Mutations in a nanobody designed against a YbaB/EbfC family protein

The surface covered by the starting nanobody consists mainly of a strand and a neighbouring helix, where hydrophobic side chains lie among acidic ones. It belongs to a YbaB/EbfC family DNA-binding protein from Pseudonocardiaceae. All structures here, and all gains or losses in binding, are computed rather than measured.

Target sequence: MQNGTDDHDLGEMRETYERLADGIRKFRDELTDMRVTADSADGLVSATVSGRGELVELHIDPRVFHAPDSRRLAEQIMGTIRFAAGCARQDVFELAKPFLPPDAEIDRTDVDFDPSLHQLDRALGRTR

Starting nanobody sequence: QVQLQESGGGLVQAGGSLRLSCAASERLDSRYVVGWFRQGPGKEREFAAAILWKTGSTYYADSVKGRFTISRDNDKNTVYLQMNSLKPDDTAVYYCAAVKRDEYYVGLRESAYDYWGQGTQVTVSS

Predicted starting complex, target first:
């Protein structure tokens, strides 16, 4: 906008904002509802994490106590949680891809901010 | 209801590559997880890889990570497992499996999957 007040320019900016806001709201809602569950290989430990990677639920099958080994159980729990969190991170990144540059990489992406920043940059003509 | 059929197995030298295919009898919707399991001689069936149909997200067992790649072709209702840098320990019958869930789910245990293929033999020679 060249500091003028053109109704077409303001209308286009409003439509762009509304489209971006709708997309970000849908992405936020999907993250809020996301639950990723993973099991250990023996099925005795199950972990559920949120789309933000927080542990939401942990299930331990009573059969682990037939031959108790607290160190092994702790390792299984940590491994299952890490696997579930890795799955969630991958799912969030894939869900975010439509709002990211085509060359985005999971290890270099801030999924909380980069989708909004990229869409805003496109709307301002700073990228494609 | 969904029928799965694997193909692409065979004999390969250590360090070689194979690509397995798993064709589904109907279009898989966004709630499916499709995975590959394998059973080596005298071993229990174990998880190898999975893909979540909703997002295309991929998951791998530690033993194959970096060497195996799971992918899909939605138009052909087919899942692929590209196996590179094969080792004799990769010798197994490879099974395609699928499950439909209402939420995100990645099962590492075979009992988590409802539909199974017949399996395809992969043999890696020393």
């Amino acid at each position: 906008m060249q500091n003028g007040t053109d109704d077409h320019d303001l209308g286009e900016m409003r439509e762009t904002y509304e489209r971006l806001a709708d997309g970000i709201r849908k992405f936020r809602d999907e993250l809020t509802d996301m639950r990723v569950t993973a099991d250990s290989a023996d099925g005795l430990v199950s972990a559920t994490v949120s789309g933000r990677g927080e542990l939401v639920e942990l299930h331990i099958d009573p059969r682990v106590f037939h031959a108790p080994d607290s160190r092994r159980l702790a390792e299984q729990i940590m491994g299952t949680i890490r696997f579930a969190a890795g799955c969630a991170r991958q799912d969030v990144f894939e869900l975010a891809k439509p709002f990211l540059p085509p060359d985005a990489e999971i290890d270099r992406t801030d999924v909380d901010f980069d989708p909004s920043l990229h869409q805003l940059d496109r709307a301002l003509g700073r990228t494609r | 209801q969904v029928q799965l059929q694997e193909s692409g197995g065979g004999l390969v030298q250590a360090g070689g590559s194979l690509r397995l295919s798993c064709a589904a009898s109907e279009r898989l919707d966004s709630r499916y997880v499709v995975g590959w399991f394998r059973q080596g001689p005298g071993k229990e069936r174990e998880f190898a890889a999975a893909i979540l149909w909703k997002t295309g997200s991929t998951y791998y067992a530690d033993s194959v990570k970096g060497r195996f790649t799971i992918s899909r072709d939605n138009d052909k209702n087919t899942v692929y497992l590209q196996m590179n840098s094969l080792k004799p320990d990769d010798t197994a019958v490879y099974y395609c499996a699928a499950v439909k869930r209402d939420e995100y789910y990645v099962g590492l245990r075979e009992s988590a999957y409802d539909y199974w293929g017949q399996g395809t033999q992969v043999t890696v020679s020393s």

Residues are numbered sequentially along each chain, without an antibody numbering scheme. Initially, the binder's CDR3 loop lies along the target strand at T37 and D39 and reaches the helix at F83 and C87, while CDR2 gathers around target D91. Each trial mutates the parent, meaning the best binder so far, and is compared with it.

Trial 1 changes L to K at position 108 and R to K at position 109, both in CDR3, and computed binding goes down. In the parent, L108 rests against target F83, and R109 forms a salt bridge with target D39. The variant has no reliable pose. Lysine keeps the charge at 109 but is probably a poor replacement for leucine beside an aromatic ring, although the two effects cannot be separated.

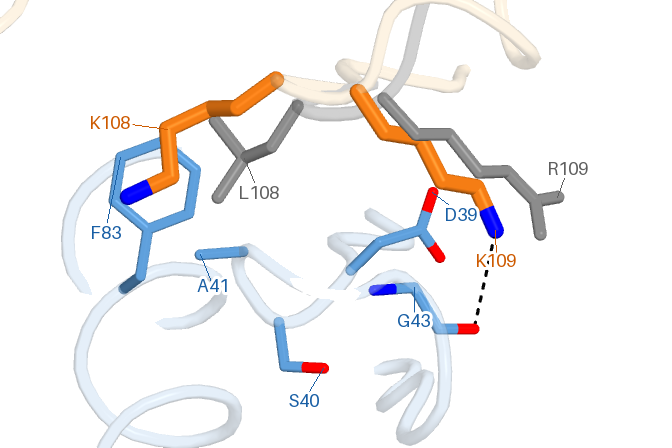
L to K at position 108 and R to K at position 109, with old side chains in gray, new ones in orange and target residues, including D39, G43 and F83, in blue. The close-ups each come from a single predicted structure, whose polar contacts are dashed; the text counts only contacts that most of the models share.

Trial 2, V to F at position 106 in CDR3, is predicted to be deleterious. The valine makes a backbone hydrogen bond with target T37 and sets its side chain against target F83 and C87. The mutant cannot be placed confidently, but a phenyl ring may be too large for this space between strand and helix.

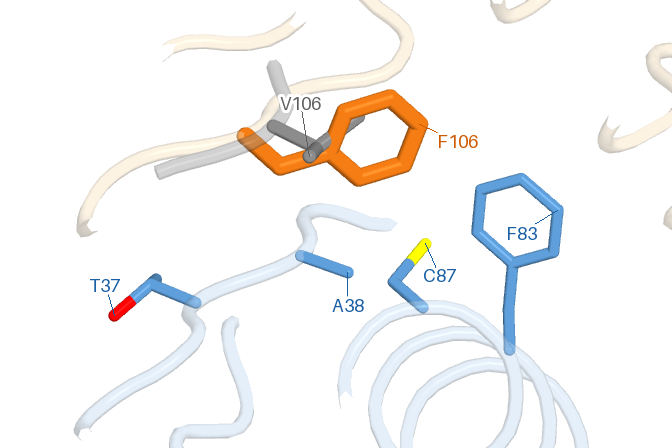
V to F at position 106, with target T37, A38, F83 and C87.

Trial 3 combines Y to K at position 104 with L to G at position 108 in CDR3, and is inferior by the score. The parent's Y104 hydrogen-bonds to target E30 and lies against target M34, V36 and D91. Both mutations remove hydrophobic surface, and with the new arrangement uncertain, either could be responsible.

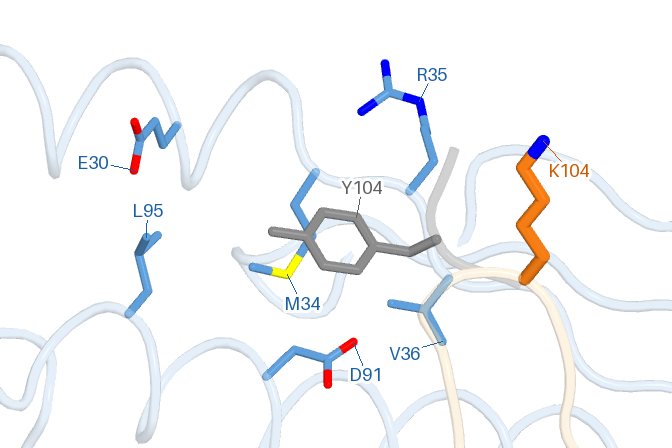
Y to K at position 104, with target E30, M34, V36 and D91.

In trial 4, CDR3 receives Y to I at position 105 and R to I at position 109, and computed binding falls sharply. Both original side chains engage target D39, the tyrosine by a hydrogen bond and the arginine by a salt bridge. No dependable pose emerges, but isoleucine can supply neither interaction, which suggests that this carboxylate needs polar partners.

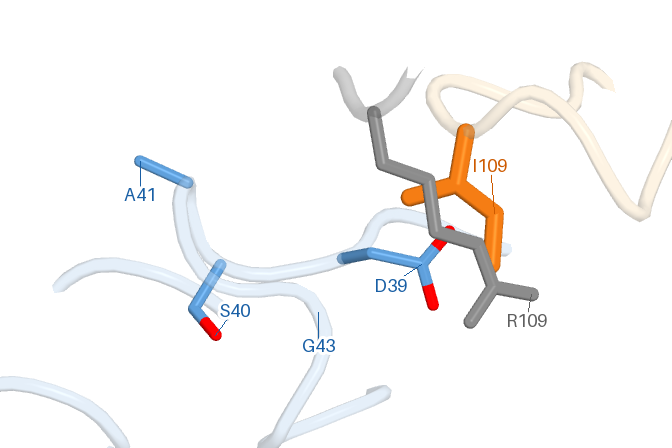
R to I at position 109, with target D39, S40, A41 and G43.

Trial 5, S to R at position 57 in CDR2, is predicted to be strongly damaging. The serine sits close against target Q90 and D91, hydrogen-bonding to their backbone and to the D91 side chain. Arginine's placement is unresolved. Its bulk may outweigh any attraction to the nearby acid.

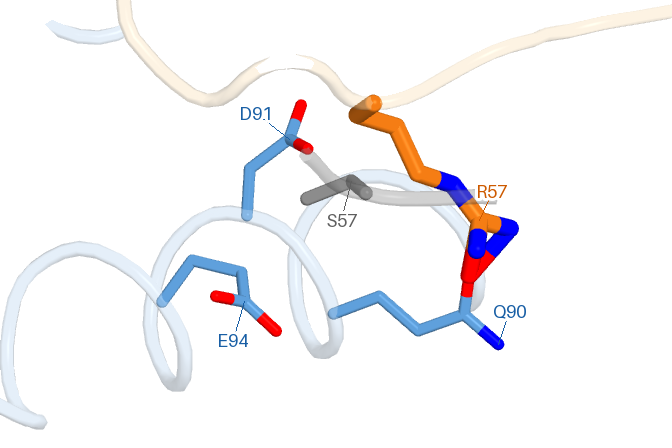
S to R at position 57, with target Q90, D91 and E94.

Trial 6 introduces E to G at position 103 and L to G at position 108 in CDR3, and computed binding decreases. Binder E103 only grazes target R35, whereas L108 has a hydrophobic contact with target F83. The variant's pose is uncertain, and both the missing leucine and a loop loosened by two glycines are plausible causes.

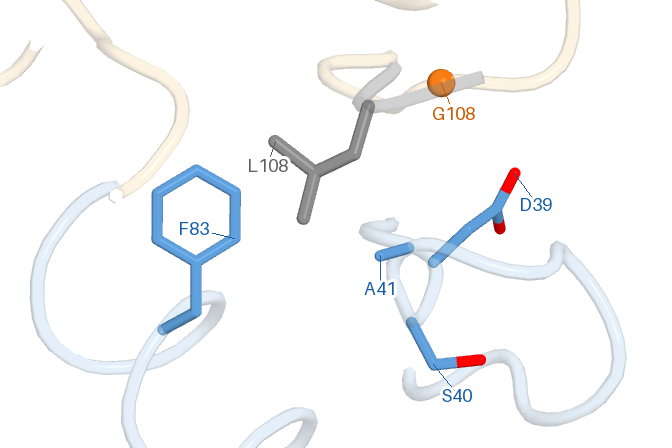
L to G at position 108, with target D39, S40, A41 and F83.

Trial 7, T to K at position 55 in CDR2, is inferior by the score. The threonine hydrogen-bonds to target D91 and touches target E94. Lysine yields no trustworthy pose despite these acidic neighbours, so a complementary charge apparently cannot stand in for the short hydroxyl-bearing side chain. The starting design remains the parent.

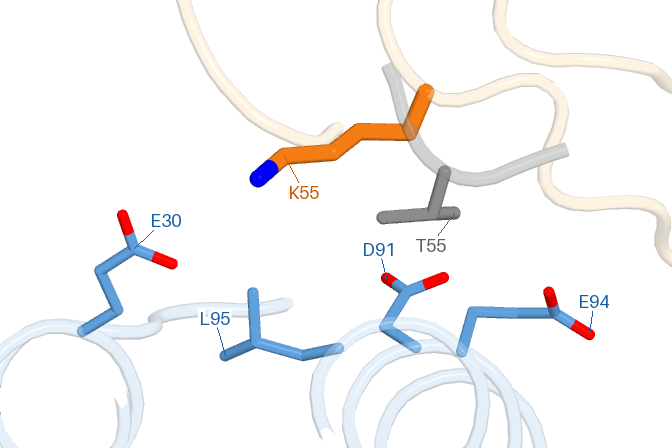
T to K at position 55, with target E30, D91, E94 and L95.

Trial 8 pairs K to S at position 100 with Y to K at position 104 in CDR3, and is predicted to be beneficial. Position 100 has no stable target contact before or after. Binder K104 gives up the tyrosine's contacts, lying instead against target R35 and pairing its backbone with that of target T37. The whole binder shifts: its CDR1 residues S30 and R31 reach target E94, while its K54 and T55 lose their bonds to target E30 and D91, respectively. Closer pairing with the strand may explain the gain, but the same lysine was part of the inferior variant in trial 3 and cannot be credited alone. Both mutations are carried forward.

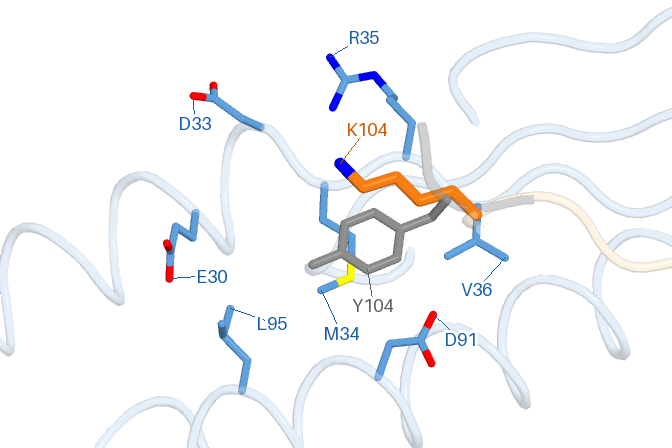
Y to K at position 104, with target E30, M34, R35, V36 and D91.

With L to F at position 108 in CDR3, trial 9 lowers computed binding. In the shifted pose, the leucine contacts target A41 and F83 and makes a backbone hydrogen bond with target D39. Phenylalanine keeps the hydrophobic contacts but loses that bond, perhaps because the larger ring displaces the loop from the strand.

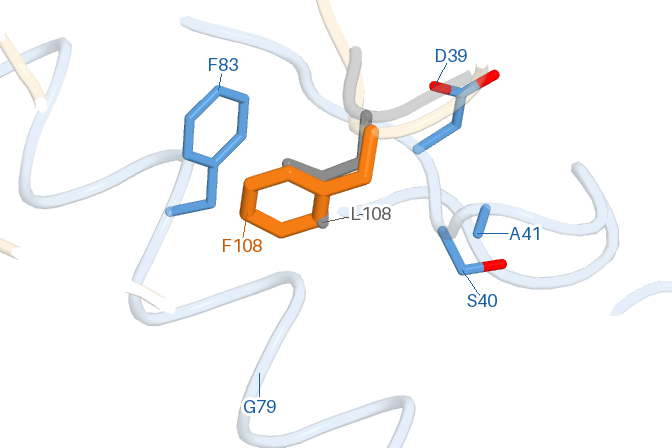
L to F at position 108, with target D39, A41 and F83.

Trial 10, T to Y at position 55 in CDR2, is predicted to be highly advantageous. In the current parent, the threonine touches only target I106. Tyrosine spreads across target Q90, F93, E94 and I106 and hydrogen-bonds to E94, so a broad ring with a polar tip appears to suit this mixed patch. Binder K54 also gains a salt bridge with target E94, though it approaches the like-charged target K97 and CDR1 loses contacts with E94. This variant becomes the parent.

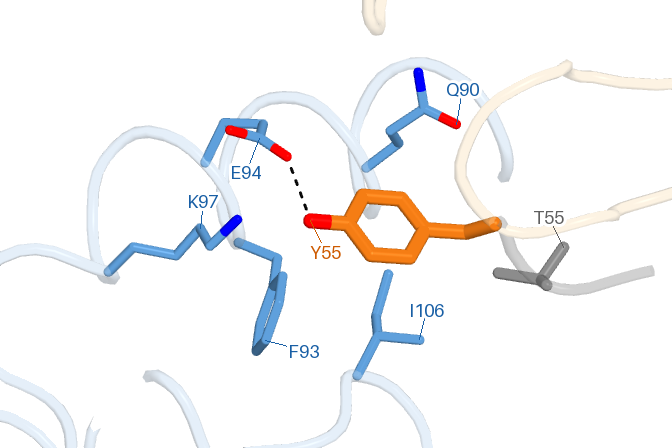
T to Y at position 55, with target Q90, F93, E94 and I106.

Trial 11 changes R to E at position 101 in CDR3, and computed binding drops steeply. The arginine forms a salt bridge with target D91 and a hydrogen bond to the backbone of target C87. Glutamate still touches C87 and finds a hydrogen bond to target Q90, but it puts a negative charge beside D91. Replacing attraction with repulsion is the likely cause.

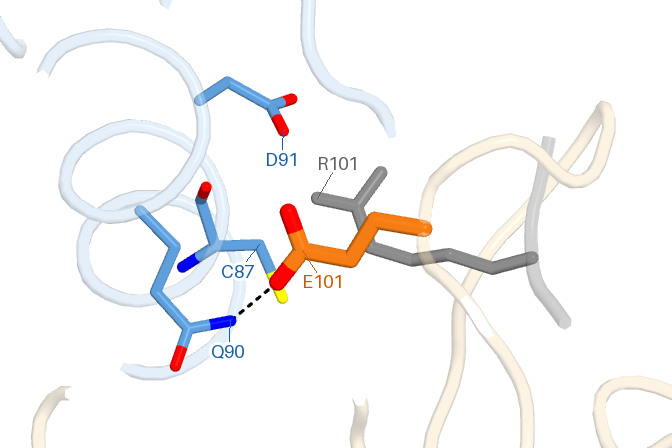
R to E at position 101, with target C87, Q90 and D91.

Trial 12, R to T at position 101, is predicted to be deleterious. Threonine stays against target C87 and hydrogen-bonds to target D91, but the salt bridge and the bond to the C87 backbone are gone. The loss is smaller than with glutamate, consistent with a preference for positive over neutral over negative. Both variants also lose the bridge from binder K54 to target E94, which may contribute.

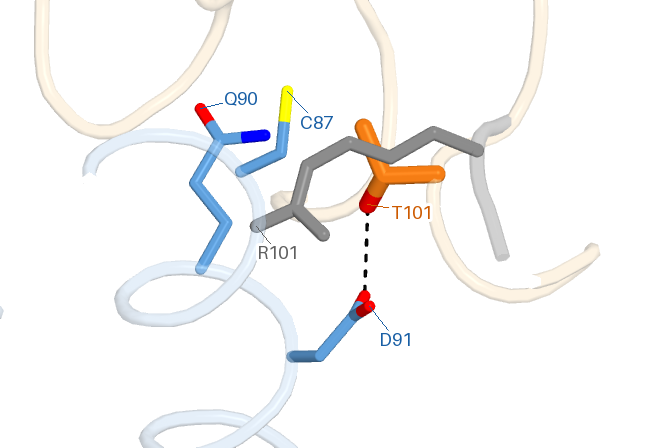
R to T at position 101, with the old binder laid onto the new pose beside target C87, Q90 and D91.

Trial 13 makes Y to G at position 55 in CDR2 and L to G at position 108 in CDR3, and the result is inferior by the score. The tyrosine's broad contact gives way to a backbone hydrogen bond with target Q90. Binder G108 merely brushes target D39, S40 and A41, without the leucine's backbone pairing or its contact with target F83. Lost packing at either site could account for the decline.

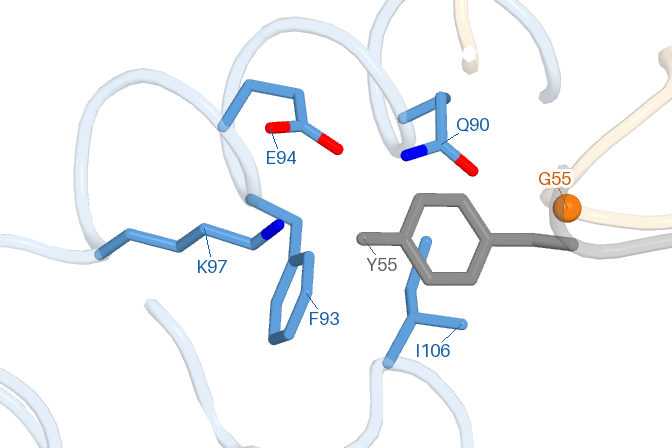
Y to G at position 55, with target Q90, F93, E94 and I106.

In trial 14, Y to Q at position 55 in CDR2 and R to H at position 109 in CDR3 together reduce computed binding. Glutamine reaches target Q90 and I106 but not F93 or E94. Histidine remains near target A41 and D42 but lacks arginine's salt bridge with target D39, as expected of a shorter, mostly neutral side chain. Either loss may matter.

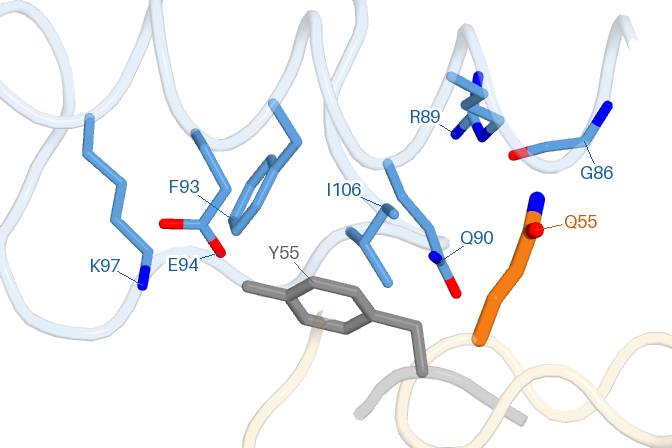
Y to Q at position 55, with target Q90, F93, E94 and I106.

Trial 15 combines E to R at position 103 with G to N at position 107 in CDR3, and is superior by the score. Position 103 goes from skimming target R35, V36 and D91 to skimming D91 and L95, and position 107 stays in marginal contact with target D39. Binder K54 loses its salt bridge with target E94. These contacts do not explain the gain, though a positive charge near target D91 might help. Both mutations enter the parent.

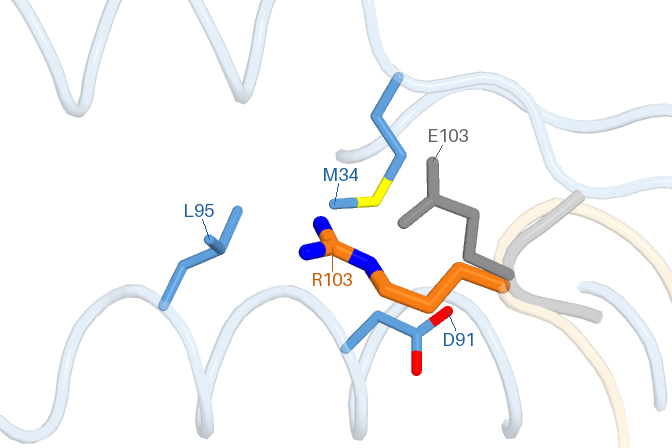
E to R at position 103, with target M34, D91 and L95.

Trial 16, R to Y at position 103 with K to Y at position 104 in CDR3, is predicted to be severely damaging. In the parent, R103 lightly touches target D91 and L95, and K104 pairs its backbone with target T37. The variant has no well-defined pose. Tyrosine at 104 was compatible with the starting pose, so the loss may reflect a poor fit of adjacent rings in the shifted one, or the removal of two positive charges near an acidic surface.

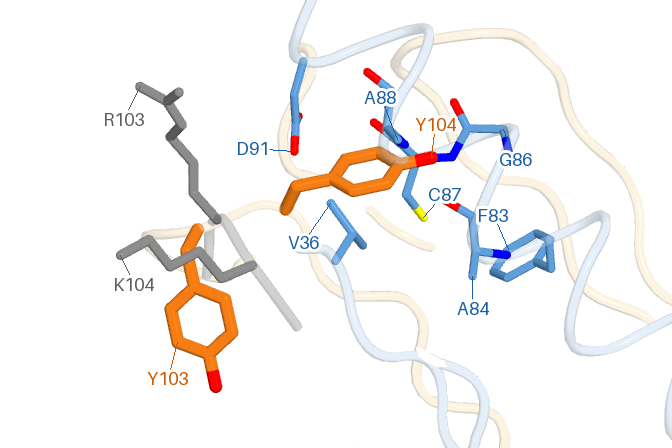
R to Y at position 103 and K to Y at position 104, with the variant laid onto the earlier design's pose beside target V36, F83, C87 and D91.

The best design overall is that of trial 15, whose computed binding is far above that of the start. It carries T to Y at position 55, K to S at position 100, E to R at position 103, Y to K at position 104 and G to N at position 107, and its interface is modelled with confidence.

Final nanobody sequence: QVQLQESGGGLVQAGGSLRLSCAASERLDSRYVVGWFRQGPGKEREFAAAILWKYGSTYYADSVKGRFTISRDNDKNTVYLQMNSLKPDDTAVYYCAAVSRDRKYVNLRESAYDYWGQGTQVTVSS

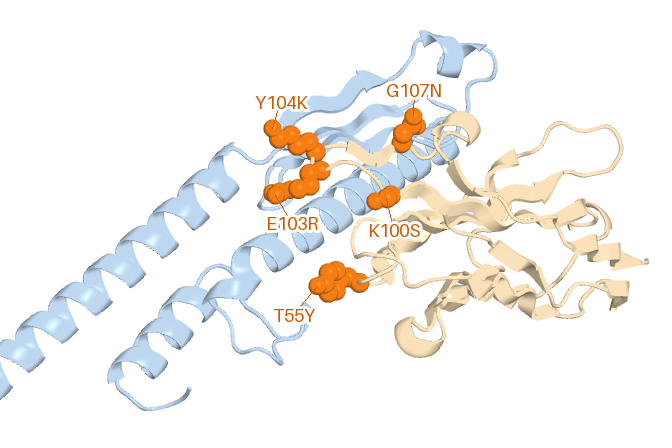
The whole final complex, with the target in pale blue, the binder in pale orange and side chains that differ from the start as orange spheres.

The predictions favor a binder whose CDR3 runs along the target strand, pairing the backbone at positions 104, 106 and 108 with target T37 and D39. Moderately sized aliphatic side chains, valine at 106 and leucine at 108, suit the hydrophobic surface around target F83, which binder L52 and Y59 also cover. The target's acids appear to need well-placed partners: arginine at 101 for D91, and tyrosine at 105 and arginine at 109 for D39, although the latter two were changed only alongside other residues. Tyrosine at 55, against target Q90, F93, E94 and I106, gives the clearest predicted gain from a single mutation. Serine at 100 with lysine at 104, and arginine at 103 with asparagine at 107, are favored as pairs.

The predictions disfavor an acid at binder position 101, phenylalanine at 106 or 108, and combinations that strip the side chain from 108 or the ring from 55. Positive charge seems useful only where it fits, since lysine at 55 and arginine at 57 each lower the computed binding of the starting design despite the acidic target residues nearby.